Engineer: The target is a bacterial DUF3820 family protein, with this sequence: MQENGLNPQLLKDLVKMQMPFGKYKGRILCDLPVSYLEWFDAKGYPDGKLGMLLQTMHVIKINGLEDLLKPLKR

The starting binder is a nanobody, numbered sequentially along its chain: QVQLVESGGGLVQPGGRLRLSCAASGFTGPIKLMQWYRQSPGTERELVAAIIIAPGITDYGDSVKGRFTISRDNAKTTVYLEMNSLKPEDTATYYCSATITRETYWGRGTQVTVSS

How does it sit?

Analyst: All the structures and outcomes here are computed, not measured. The nanobody lies against a helical surface, mostly through CDR2. Its I52 rests on target V59, I60 and L65, while A54 and P55 cover target M52. Its I57 meets target N7, L11 and L68, and D59 also touches that L68.

In CDR1, L33 contacts target N63 and L65, and K32 lies against target V59 while forming a salt bridge with target D41. In CDR3, R102 pairs with target E38.

Engineer: What does K32R/I57L do to the binder?

Analyst: It is predicted to impair binding severely. Arginine keeps the charge that pairs with target D41, and leucine keeps the hydrophobic bulk beside target L11 and L68, but both change shape. The variant has no reliable placement, so contacts cannot explain the loss. The starting design remains the running best.

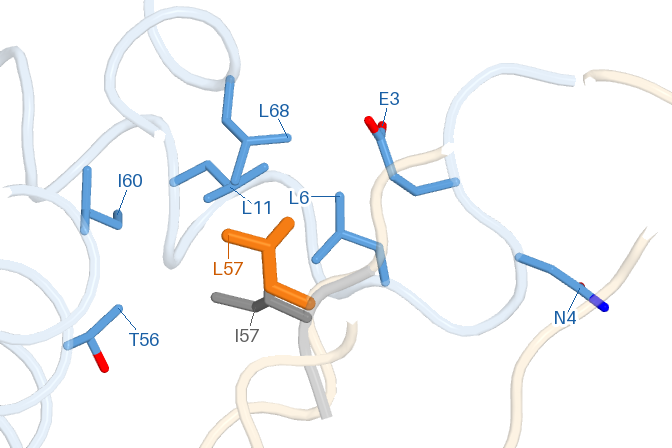
Binder mutation I57L near target L11, I60 and L68, with the old side chain gray, the new one orange and target residues blue. Each close-up shows one of several predicted models, with close polar atoms joined by dashes; the text goes by what most predictions agree on, which may be fewer bonds.

Engineer: And P55S/E103D?

Analyst: That ranks worse. Serine replaces the proline ring on target M52 and frees the CDR2 backbone, while aspartate shortens a CDR3 residue with no consistent target contact. The binding arrangement is uncertain, and I cannot separate the two effects.

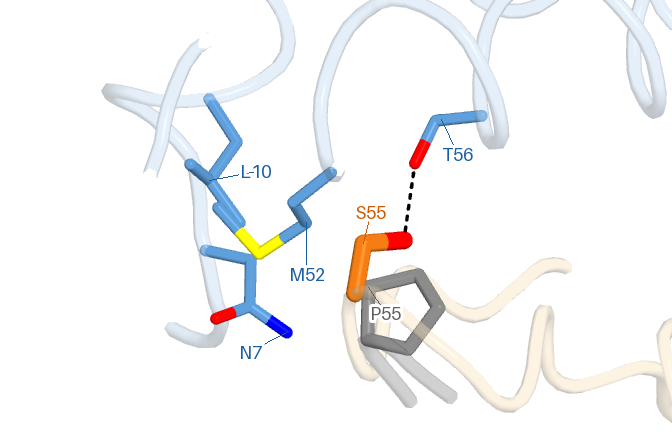
Binder mutation P55S with target L10, M52 and T56.

Engineer: How does L33F/D59E fare?

Analyst: The modelled interface deteriorates sharply. Phenylalanine puts a rigid ring where leucine met target N63 and L65, and glutamate lengthens the acid beside target L68. Crowding is possible, but there is no dependable structure in which to check it.

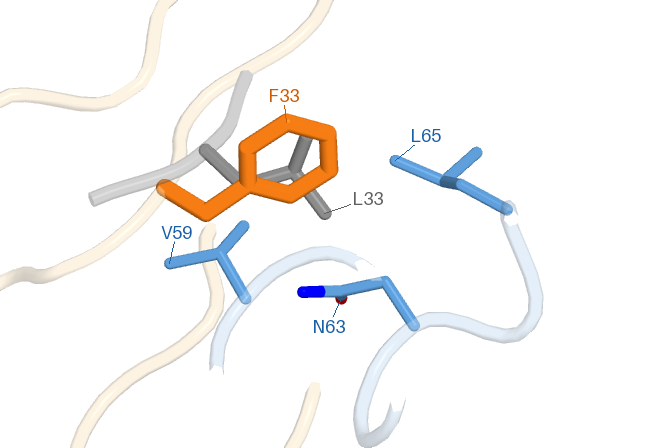
Binder mutation L33F with target V59, N63 and L65.

Engineer: What about P55S/I57T/T58Y, all in CDR2?

Analyst: It is predicted to be harmful. Besides losing the proline on target M52, the binder gets a smaller, more polar residue against target L11 and L68. Tyrosine adds bulk where threonine only grazed target L6 and L68. Poorer hydrophobic cover could contribute, though the new contacts are unresolved.

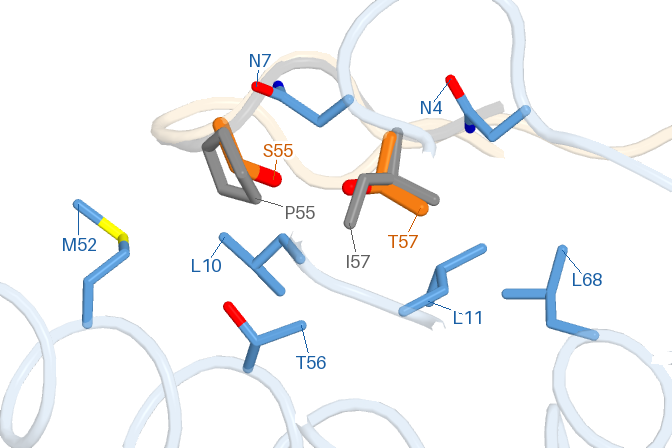
Binder mutations I57T and P55S, laid onto the earlier design's pose, near target N7, L11, M52 and L68.

Engineer: Where does I52V/A54P/D59Y land?

Analyst: Far below the running best. Valine removes a carbon from the side chain covering target V59, I60 and L65. Proline constrains the loop beside target M52, and tyrosine brings a large ring to the position by target L68. The complex is too uncertain to say which matters.

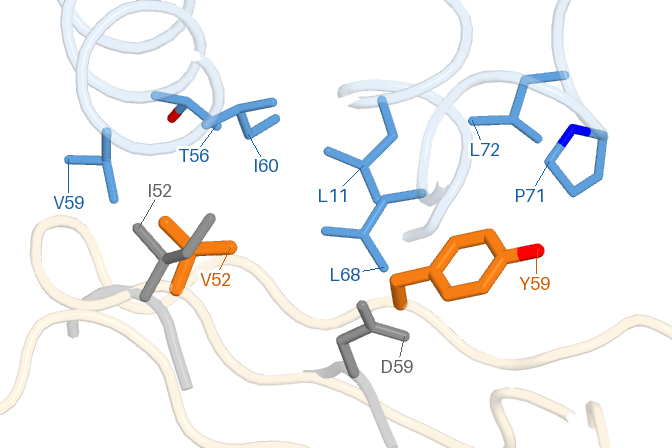
Binder mutations I52V and D59Y with target V59, I60 and L68.

Engineer: What happens with L33G/P55K/D59N?

Analyst: This variant ranks much worse and has no well-defined position on the target. Glycine removes the side chain that met target N63 and L65, lysine brings charge beside target M52, and asparagine neutralizes the acid by target L68. Lost nonpolar contact is a plausible cost, though only an inference.

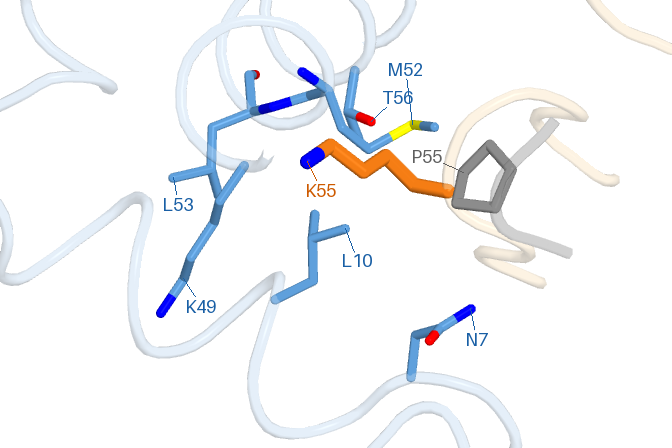
Binder mutation P55K, laid onto the earlier design's pose, near target K49, M52 and T56.

Engineer: How about A50L/G56N?

Analyst: The pair is predicted to impair binding. Binder A50 has no stable target contact, and G56 only brushes target L6 and N7, so the old contacts explain little and the new ones are unclear. Both residues grow, which might disturb the shape of CDR2.

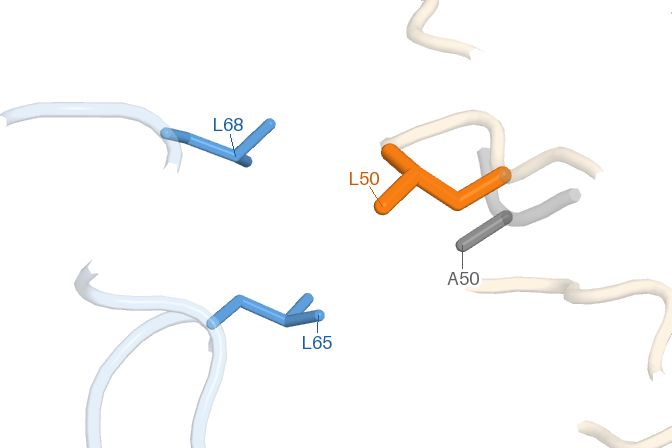
Binder mutation A50L with target L65 and L68.

Engineer: What is the prediction for L33Y/T58H/T99L?

Analyst: A much worse ranking. Tyrosine replaces the leucine against target N63 and L65. The other mutations enlarge residues that hardly reach the target, binder T58 near its L6 and L68, and binder T99 near its N63. No trustworthy arrangement emerges. Every variant changing L33 has fallen far, though always with other mutations present.

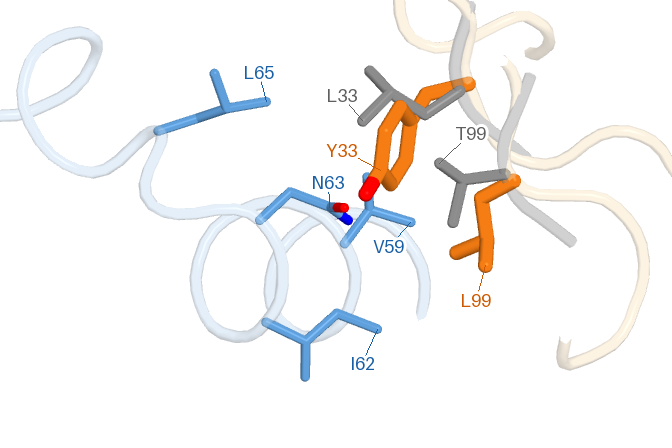
Binder mutations L33Y and T99L, laid onto the earlier design's pose, near target V59, I62, N63 and L65.

Engineer: And A50P/I57F?

Analyst: It is predicted to be very harmful. Proline removes a backbone hydrogen-bond donor at the base of CDR2, and phenylalanine may be too broad for the space among target N7, L11 and L68. The docking is too doubtful to confirm either idea, and the starting design is still the running best.

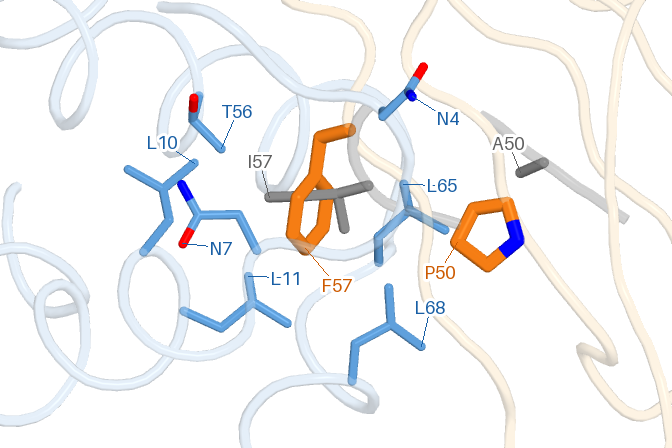
Binder mutations I57F and A50P with target N7, L11, L65 and L68.

Engineer: What does A54V/P55S give?

Analyst: The modelled interface improves greatly, and this becomes the running best. Both old residues rested on target M52. Valine keeps that contact and reaches target Q55, while serine keeps it and also meets target T56, forming a hydrogen bond there. Binder I52 gains contact with target T56 too, although binder K32 leaves target V59.

Valine's extra nonpolar surface and serine's small hydroxyl appear to suit a patch where methionine adjoins threonine. P55S also appeared in two variants that ranked worse, so the gain belongs to this combination.

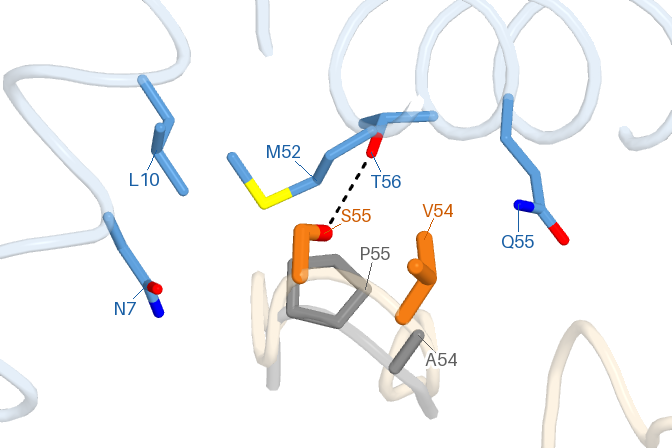
Binder mutations P55S and A54V with target M52, Q55 and T56.

Engineer: Building on that, what about I57T/T58S/T101P?

Analyst: It ranks far worse. In the running best, I57 lies against target N7, L10 and L11, T58 skims target N7 and L68, and T101 in CDR3 hydrogen-bonds to target D41. The mutations reduce hydrophobic surface and remove that hydrogen-bond donor. Either could hurt, but the variant cannot be placed with confidence.

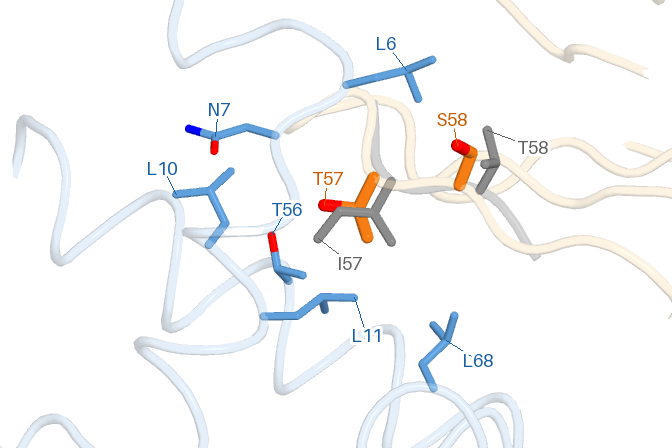
Binder mutations I57T and T58S with target N7, L10, L11 and L68.

Engineer: How does S55R/R102N compare?

Analyst: Predicted binding is greatly impaired, with no settled geometry. A long, charged arginine replaces the serine bonded to target T56. Meanwhile, asparagine cannot reproduce the salt bridge from binder R102 to target E38, and has less reach toward target I62, which R102 also touches. The variant probably gives up two useful polar contacts.

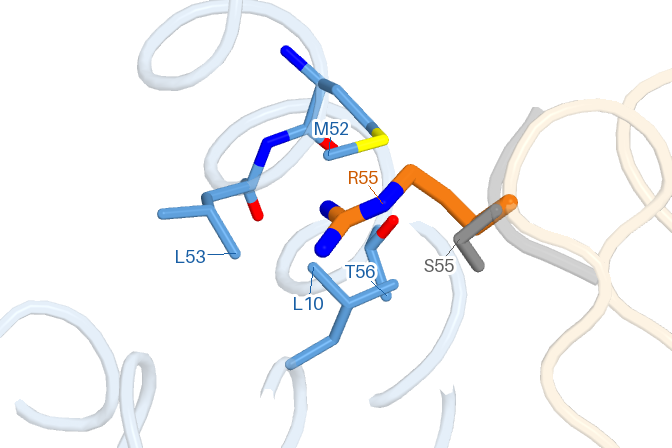
Binder mutation S55R, laid onto the earlier design's pose, near target L10, M52 and T56.

Engineer: What about V54L/S55P?

Analyst: The modelled interface deteriorates markedly. Leucine loses valine's contact with target M52 and only grazes target Q55 and T56. The restored proline touches target L10, M52 and T56 but lacks serine's hydrogen bond. Binder K32 regains target V59, while binder I52 loses target T56 and R102 loses target I62. I infer that close fit and the hydroxyl matter more here than added hydrophobic bulk.

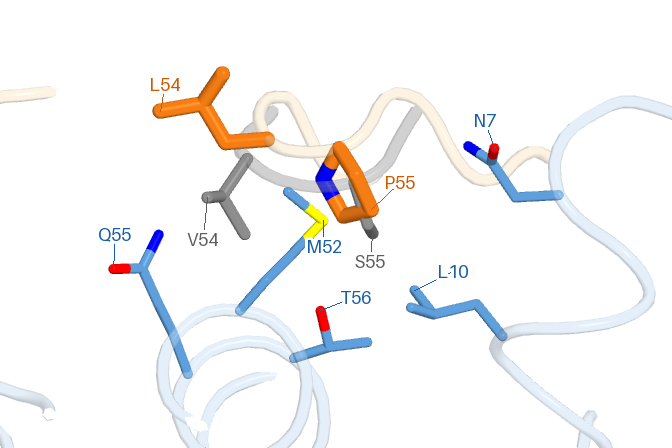
Binder mutations S55P and V54L with target L10, M52, Q55 and T56.

Engineer: And V54P/D59N?

Analyst: That is predicted to be strongly harmful. Proline keeps the contact with target Q55 but loses target M52, while asparagine touches target L68 just as aspartate did. The visible difference again points to covering M52 from binder position 54, although the lost charge or a stiffer backbone may contribute.

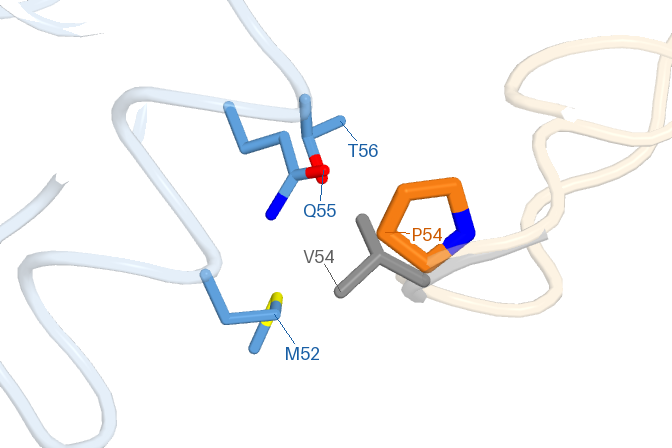
Binder mutation V54P with target M52, Q55 and T56.

Engineer: What comes of I52N/S55I/T101S?

Analyst: It ranks far below the running best. Asparagine puts a polar amide where isoleucine covered target T56, V59, I60 and L65, a largely hydrophobic patch. S55I removes the hydroxyl bonded to target T56, whereas T101S retains one that might still reach target D41. The first two look costlier chemically, but the structure is too ambiguous to assign blame.

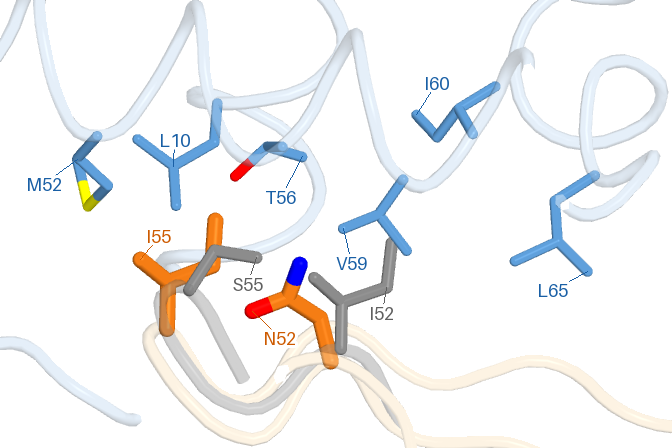
Binder mutations I52N and S55I, laid onto the earlier design's pose, near target M52, T56, V59, I60 and L65.

Engineer: What does G29S/K32R/I57L do?

Analyst: It is predicted to improve binding and becomes the running best. Leucine keeps isoleucine's contacts with target N7, L10 and L11 and adds L68. Arginine preserves the salt bridge to target D41 but drops lysine's contact with target Q55. CDR1 position 29 has no lasting target contact before or after. Elsewhere, binder S55 gains target L10, and the backbone of binder T58 hydrogen-bonds to target N7.

K32R/I57L ranked far worse on the starting design. The difference may come from A54V/P55S reshaping CDR2, from G29S, or from both.

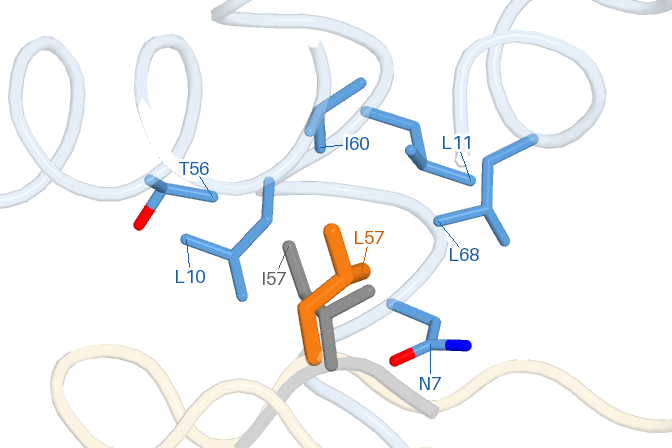
Binder mutation I57L with target N7, L10, L11 and L68.

Engineer: Which design is best overall?

Analyst: The one carrying G29S/K32R/A54V/P55S/I57L, which ranks far better than the start and has a confidently predicted interface: QVQLVESGGGLVQPGGRLRLSCAASGFTSPIRLMQWYRQSPGTERELVAAIIIVSGLTDYGDSVKGRFTISRDNAKTTVYLEMNSLKPEDTATYYCSATITRETYWGRGTQVTVSS

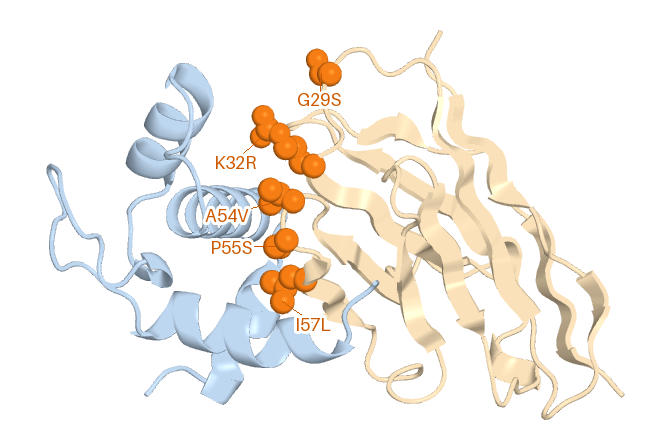
The whole final complex, with the target pale blue, the binder pale orange and side chains that differ from the start as orange spheres.

Engineer: So what does this target want from a binder?

Analyst: The predictions favor well-fitted aliphatic side chains, mostly in CDR2. Binder I52 covers target T56, V59, I60 and L65, with L33 alongside on target V59, N63 and L65. Binder V54 covers target M52 and Q55, and L57, in this setting, spans target N7, L10, L11 and L68.

They also favor specific polar partners: a small hydroxyl at binder 55 for target T56, T58 for hydrogen bonds to target N7, and positive side chains at binder 32 and 102 for target D41 and E38. Binder D59 stays against target L68.

They disfavor variants with aromatic rings at binder 33 or 57, polar residues at 52 or 57, leucine or proline at 54, bulky residues at 55, or no charge at 102. Those mutations always came with others, so each warning is tentative, and even a conservative swap needs judging alongside its neighbours.